The target is sulfite reductase from Alphaproteobacteria, possibly a single domain of it.

Target sequence: MRNVITANRLEDGIVVYLGHTGDWTSDLAAARVVDSRHDLEALEKIAAAAVAACHVVGVYAMDVDLSSGKPMPKSVREKIRAAHRQTFKDLTEIEIR

Starting binder sequence: QKSKKKLKEILSNLFKRLKSKKFLKNLIKFYLNDGSDDSEDLSEYEENLKEVIRAIKELLRKKVPDASDEDIDKSLDNFFKNIKKQL

Folding the sequences together gives this model.
């Protein structure tokens, strides 16, 4: 079992992952990976505090593949999220009004 | 009445965290069906907006467990309409 914690950052809605220092990063490769329930519970407590402070929403544990030496998504949904194609820069014409 | 007031307070505080005006305008457009004409390539972006809206509703349910789904939906609708007027 290999997990990272993912969420959406509330201030701009982008997909983020819980990093090694308790920070939230948009780069899945920089996410803290845990392989025990004990360590996952520690990460979930950090994430719950971030939810309570309204820094992130939609927190959940995501299963990852470490065969390449860094965490990789295992499903299409998670691949799409990690690619950040949902960023607003692809829709800049929305600012045209 | 009591849960609707609490929902309004929570949404007001949550709005203070929304720093990106661009993201906020897109949430408003998506939620109120003011969407753009660029629908072909919006599915991934629309799914992100859907996930954020769902997560906000889930947060509201946890903070106000007595609120019905209808109360939550009405509160979000009123909140986004009011902010749209201010933008």
């Amino acid at each position: 079992m290999r997990n990272v914690i993912t969420a959406n950052r509330l201030e701009d809605g982008i997909v983020v992952y819980l990093g090694h220092t308790g920070d939230w990063t948009s780069d899945l490769a920089a996410a803290r990976v845990v392989d025990s329930r004990h360590d996952l519970e520690a990460l979930e407590k950090i994430a719950a505090a971030a939810v309570a402070a309204c820094h992130v929403v939609g927190v959940y544990a995501m299963d990852v593949d470490l065969s390449s030496g860094k965490p990789m998504p295992k499903s299409v949904r998670e691949k799409i999220r990690a690619a950040h194609r949902q960023t607003f820069k692809d829709l800049t014409e929305i600012e045209i009004r | 009445q009591k849960s609707k007031k609490k929902l309004k307070e929570i949404l007001s505080n949550l709005f203070k965290r929304l720093k990106s005006k661009k993201f906020l305008k897109n949430l408003i457009k998506f939620y109120l069906n003011d969407g753009s004409d660029d629908s072909e390539d919006l599915s991934e972006y629309e799914e992100n907006l859907k996930e954020v809206i769902r997560a906000i509703k889930e947060l509201l349910r946890k903070k106000v467990p007595d609120a019905s789904d209808e109360d939550i939906d009405k509160s979000l609708d009123n909140f986004f309409k009011n902010i749209k007027k201010q933008l």

Every structure and binding effect described here is a computational prediction, not a measurement.

## Candidate 1: K19->R + E44->D

The binder's loop residue K19 rests against target E11 and shares a backbone hydrogen bond with it, while E44 in helix 3 contacts target I80 and R85. How is K19->R + E44->D expected to bind relative to the starting design, our first template?

Result: Likely about the same, so the template stays. The pose shifts, R19 keeps both interactions, and D44 touches target I80 and Q86 and forms a salt bridge with R85. Both mutations preserve charge, which may explain the tolerance.

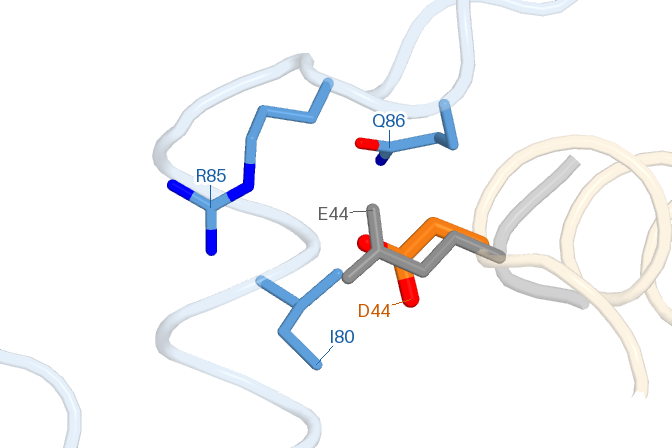
E44->D near target I80, R85 and Q86, with the old side chain gray, the new one orange and target residues blue. These views use one predicted model apiece and draw its polar contacts as dashes; a bond that most other predictions lack is treated as absent in the text.

## Candidate 2: K22->R + E51->I

Binder K22 in helix 2 has no stable contact, while E51 in helix 3 forms a salt bridge with target R77. Does K22->R + E51->I retain less predicted affinity than the template?

Result: Yes, far less, and no reliable pose emerges. Losing the salt bridge is a plausible cause, but the two mutations cannot be separated here.

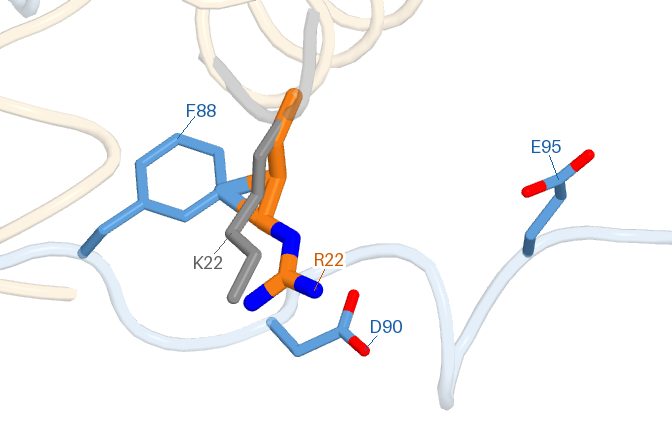
K22->R near target F88, D90 and E95.

## Candidate 3: K22->I

How does modelled binding shift, if at all, when K22->I alone makes that unengaged lysine hydrophobic?

Result: It hardly shifts, and the template stays. I22 now meets target D90, but binder R17 loses its hydrogen bond to the backbone of target A53. The gain and loss may offset each other.

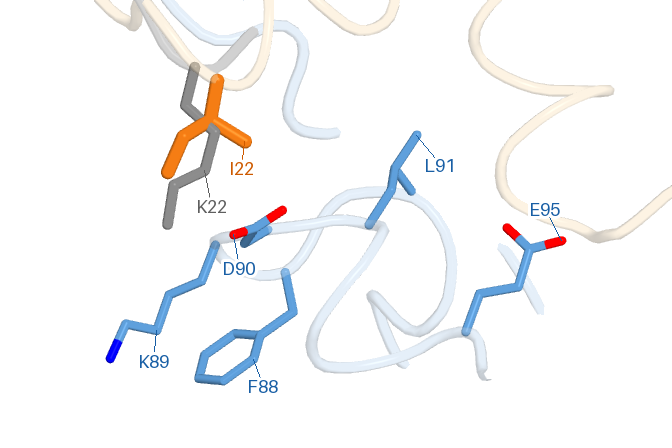
K22->I near target F88, D90 and L91.

## Candidate 4: V52->W

Binder V52 in helix 3 sits against target N8. Is the target predicted to be bound less tightly after V52->W?

Result: Yes, less tightly, and the binder's placement becomes uncertain. Tryptophan is probably too bulky for the space beside target N8.

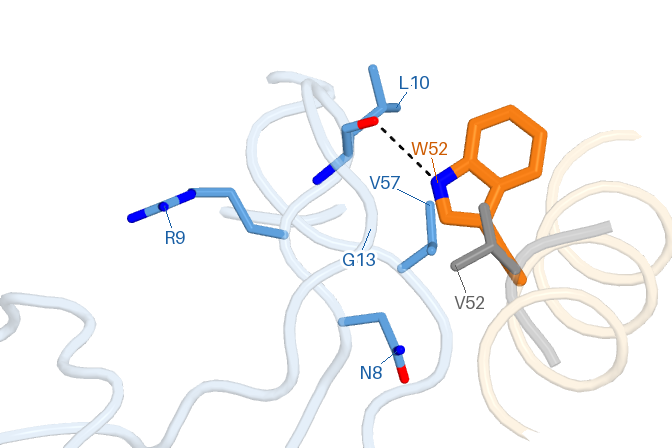
V52->W near target N8, G13 and V57.

## Candidate 5: F23->R + N48->Q

Binder F23 in helix 2 lies against target D12 and G13. N48 in helix 3 touches target Q86 and hydrogen-bonds to N8 and the G13 backbone. How does F23->R + N48->Q alter the predicted interaction?

Result: It is greatly diminished, with no dependable pose. Replacing the ring with a charge could be responsible, as could lengthening a well-placed amide.

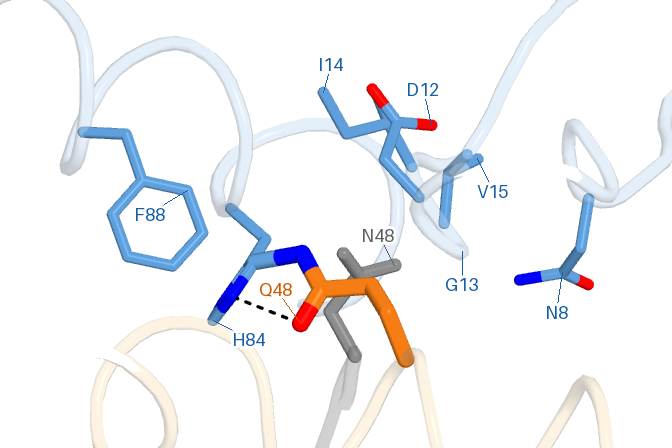
N48->Q near target N8, G13 and V15.

## Candidate 6: V52->N

Back at the binder valine beside target N8, what is the expected binding outcome of V52->N?

Result: Likely improved, and this becomes the template. In a shifted pose, N52 contacts target N8 and G13 and hydrogen-bonds to the G13 backbone. A compact amide seems to fit where tryptophan does not, while offering a bond that valine's side chain cannot make.

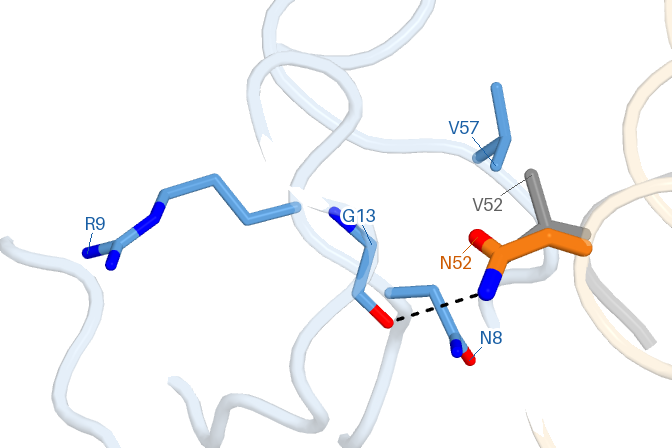
V52->N near target N8, R9 and G13.

## Candidate 7: F23->E

Binder F23 still covers target D12 and G13. Does F23->E retain less predicted affinity than the new template?

Result: Yes, much less, and no convincing pose is found. Glutamate removes the nonpolar ring and would bring negative charge near target E11 and D12. Since the candidate with arginine here also suffers, losing the ring may matter more than the sign of the charge.

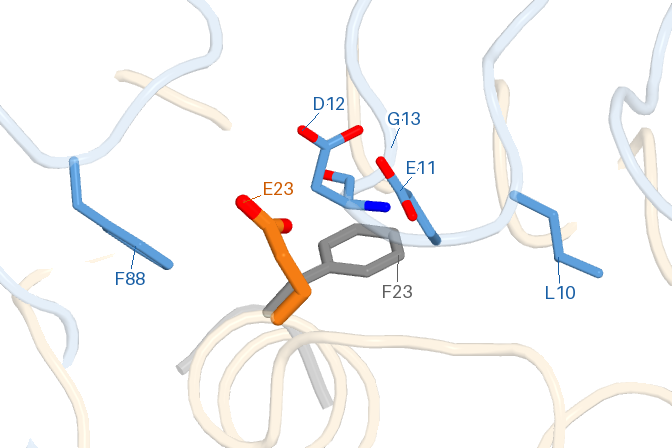
F23->E, laid onto the earlier design's pose, near target E11, D12 and G13.

## Candidate 8: L14->V

In the current template, L14 in helix 1 only grazes target L10. Does computed binding shift with L14->V?

Result: It shifts upward, and V14 is carried forward. Though smaller, valine makes fuller contact with target L10, perhaps because it lets the two hydrophobic surfaces settle together.

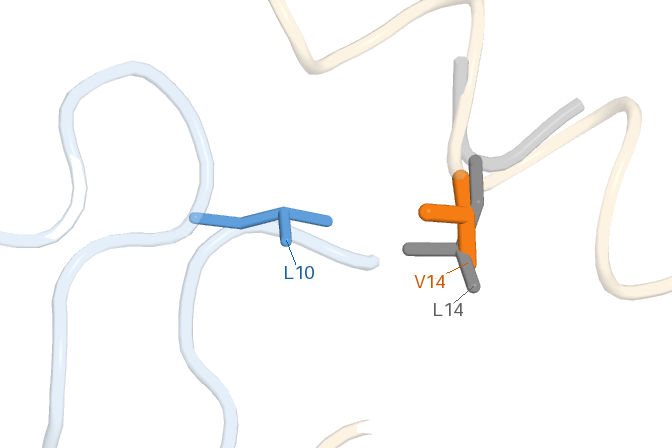
L14->V beside target L10.

## Candidate 9: Y45->S + N82->E

Binder Y45 in helix 3 just brushes target Q86, and N82 in helix 4 has no lasting contact. Is the target predicted to be bound less tightly after Y45->S + N82->E?

Result: No, about equally tightly, so neither mutation is kept. S45 skims target H84 and L91, and E82 stays unengaged. Neither position appears to bear much load.

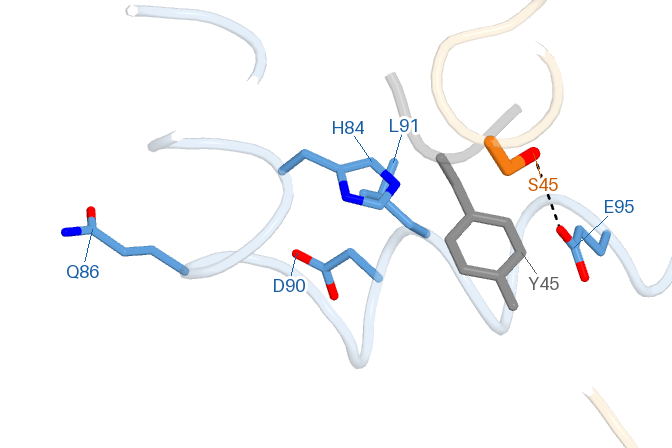
Y45->S near target H84, Q86 and L91.

## Candidate 10: Y45->S

How does Y45->S alone, replacing the ring that brushes target Q86, alter the modelled interaction?

Result: It leaves the strength essentially unaltered, and the template stays. S45 hydrogen-bonds to the backbone of target T87, while binder N26 and L49 pick up target L91. This part of the target seems to accept several arrangements.

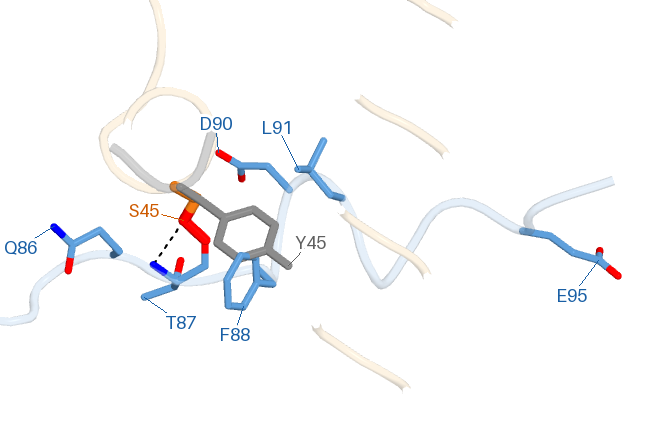
Y45->S near target Q86, T87 and L91.

## Candidate 11: L18->I

The binder's loop residue L18 also leans on target L10. How is L18->I expected to compare with the template?

Result: Likely comparable, and L18 stays. Isoleucine keeps the contact, suggesting that either hydrophobic shape serves.

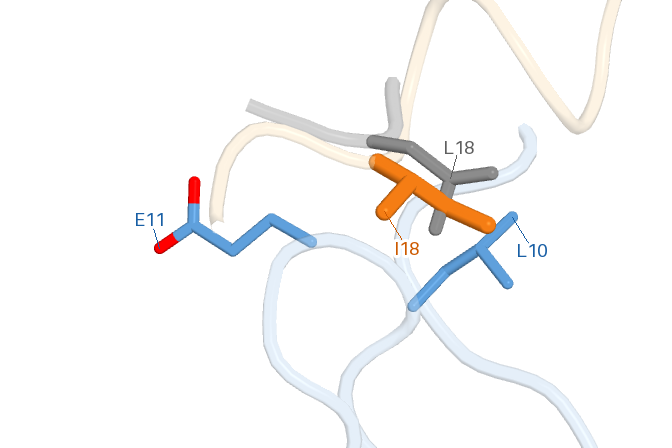
L18->I near target L10 and E11.

## Candidate 12: F23->Y

Does F23->Y, which adds one hydroxyl to the ring against target D12 and G13, retain less predicted affinity?

Result: Yes, far less. Y23 keeps both contacts. Elsewhere, binder I56 loses target L10, N48 gains a hydrogen bond to target N8, and R54 moves away from the like-charged target R77. These changes do not explain so large a drop, though every replacement tried at 23 adds polarity, which the site may tolerate poorly.

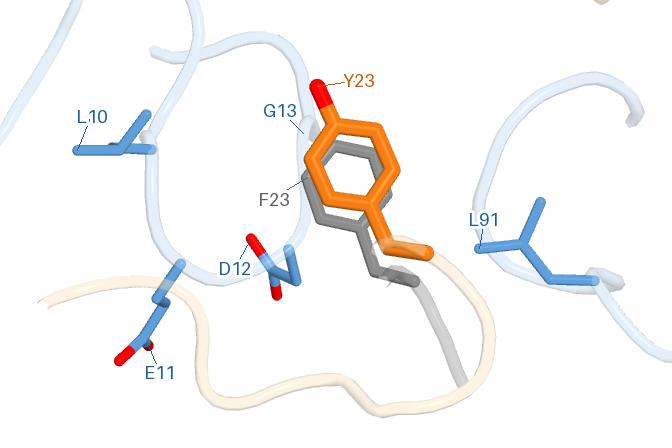
F23->Y near target L10, D12 and G13.

## Candidate 13: E58->Q

Binder E58 in helix 3 has no consistent partner on the target. Does predicted binding shift with E58->Q?

Result: Not appreciably, so the template stays. Q58 lightly touches target G58, and binder R54 no longer sits near target R77. The charge at this peripheral position seems to matter little.

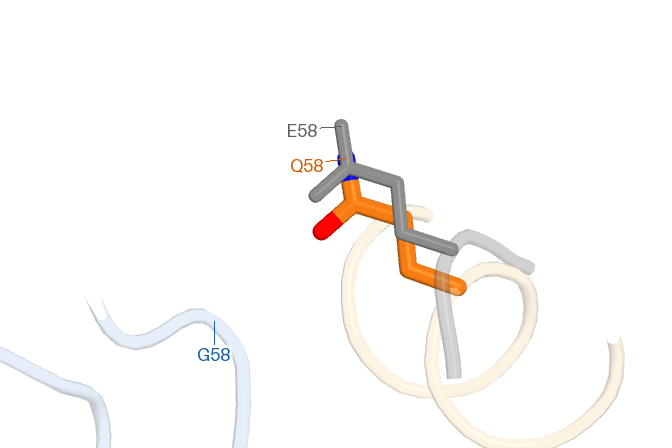
E58->Q beside target G58.

## Candidate 14: N13->I + D71->Q

Binder N13 in helix 1 scarcely reaches target C54, and D71 in helix 4 makes no regular contact. Is the target expected to be bound less tightly after N13->I + D71->Q?

Result: No, more tightly, and both mutations enter the template. I13 settles against target C54, Q71 remains unengaged, and binder K63 gains a hydrogen bond to the backbone of target A52. Isoleucine suits cysteine's fairly nonpolar side chain, but neither mutation is tested alone, so the credit belongs to the pair.

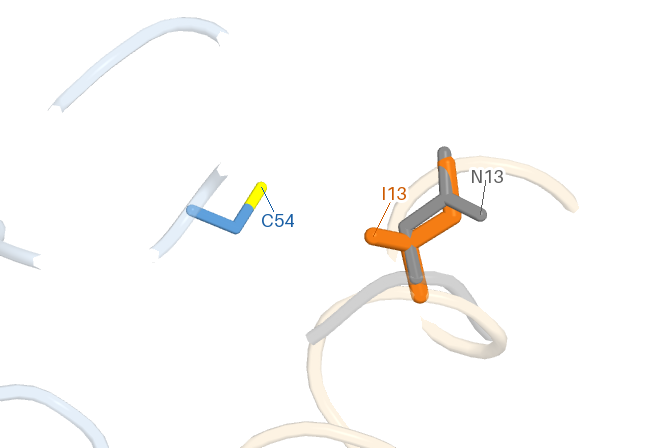
N13->I beside target C54.

## Candidate 15: Y45->S + A55->G

Binder Y45 now rests on target L91 and I94, and A55 in helix 3 on target V57. How does Y45->S + A55->G alter the computed interaction?

Result: It leaves the strength roughly unaltered, and neither mutation is kept. S45 retains target L91, while G55 only skims target V57 and G58. Binder R17 loses target H55, but K19 gains target E11, N26 and L49 gain target F88, and R54 leaves target R77. The rearrangements may cancel out.

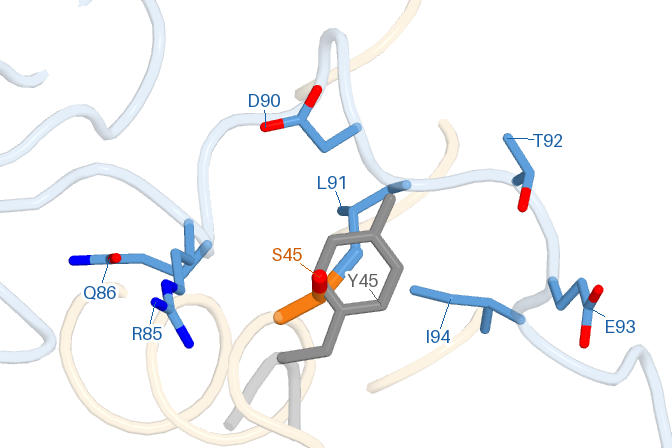
Y45->S near target L91, T92 and I94.

## Candidate 16: N48->F

Binder N48 hydrogen-bonds to target N8 and the G13 backbone. What is the expected binding outcome of N48->F?

Result: Likely impaired. F48 contacts target G13, I14 and H84, but its ring cannot make those bonds. Binder E44 also loses target I80, and E51 its salt bridge with target R77. The extra bulk apparently disturbs neighboring contacts along helix 3.

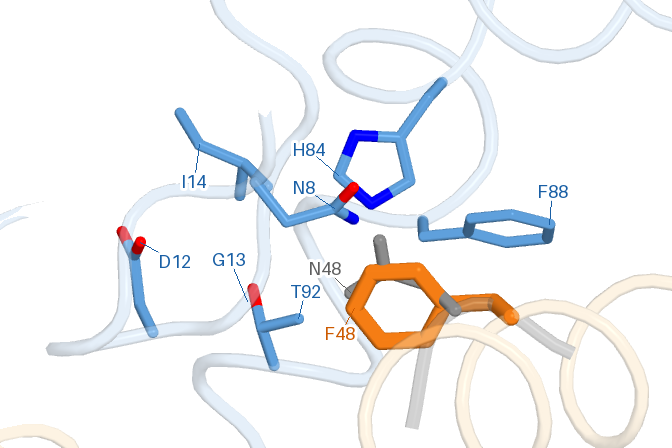
N48->F near target N8, G13, I14 and H84.

## Candidate 17: E51->R

Binder E51 forms salt bridges with target R77 and R81. Does E51->R retain less predicted affinity than the template?

Result: Yes, it retains less. Both bridges vanish, and R51 puts positive charge beside target R77. Binder R17 loses target H55 and Y45 loses target L91, though K63 gains contact with target A52. Together with the earlier candidate carrying isoleucine here, this suggests that the position needs an acid.

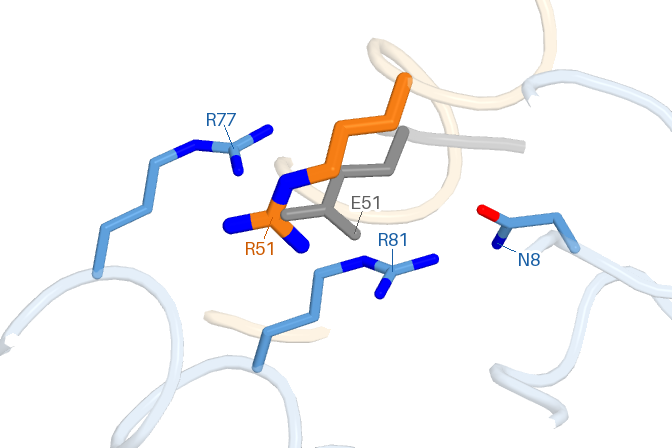
E51->R near target N8, R77 and R81.

## Candidate 18: S20->P

The binder's loop residue S20 touches target D12 and shares a backbone hydrogen bond with target E11. How does modelled binding shift with S20->P?

Result: It shifts sharply downward. P20 holds no stable contact, and binder R17 loses target C54. Proline lacks a backbone NH and restricts the loop's shape, either of which could break the pairing with target E11.

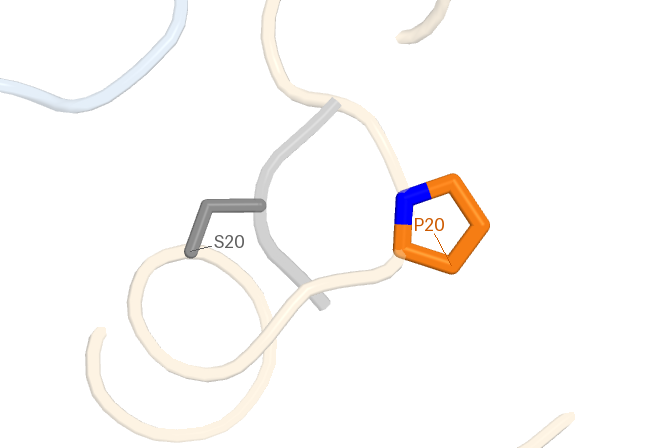
S20->P, with the earlier binder laid onto the new pose.

## What this target wants

The best design is candidate 14, carrying N13->I + L14->V + V52->N + D71->Q. It is predicted to bind far better than the start, with a confidently modelled interface.

Final binder sequence: QKSKKKLKEILSIVFKRLKSKKFLKNLIKFYLNDGSDDSEDLSEYEENLKENIRAIKELLRKKVPDASDEQIDKSLDNFFKNIKKQL

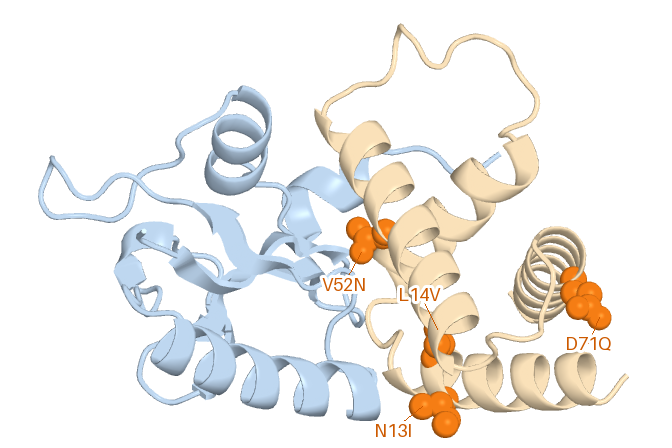
The final complex, with the target pale blue, the binder pale orange and side chains that differ from the start as orange spheres.

The predictions favor a binder built around the target's N8 to G13 stretch. Compact amides at binder 48 and 52 hydrogen-bond to the target's G13 backbone, and 48 also to N8. Phenylalanine at binder 23 covers target D12 and G13, while S20 pairs its backbone with target E11. Aliphatic side chains at binder 14, 18 and 56 surround target L10, with valine preferred over leucine at 14.

Beyond that core, the predictions favor glutamate at binder 51, facing target R77 and R81. Binder I13 and R17 meet the target's A53 to H55 segment, although I13 is tested only alongside Q71 and R17 is never varied. Binder positions 22, 45 and 58 each accept a substitution with little predicted effect.

The changes to avoid, by these predictions, are large aromatics at binder 48 or 52, charge or even a hydroxyl at 23, positive charge at 51, and proline at 20.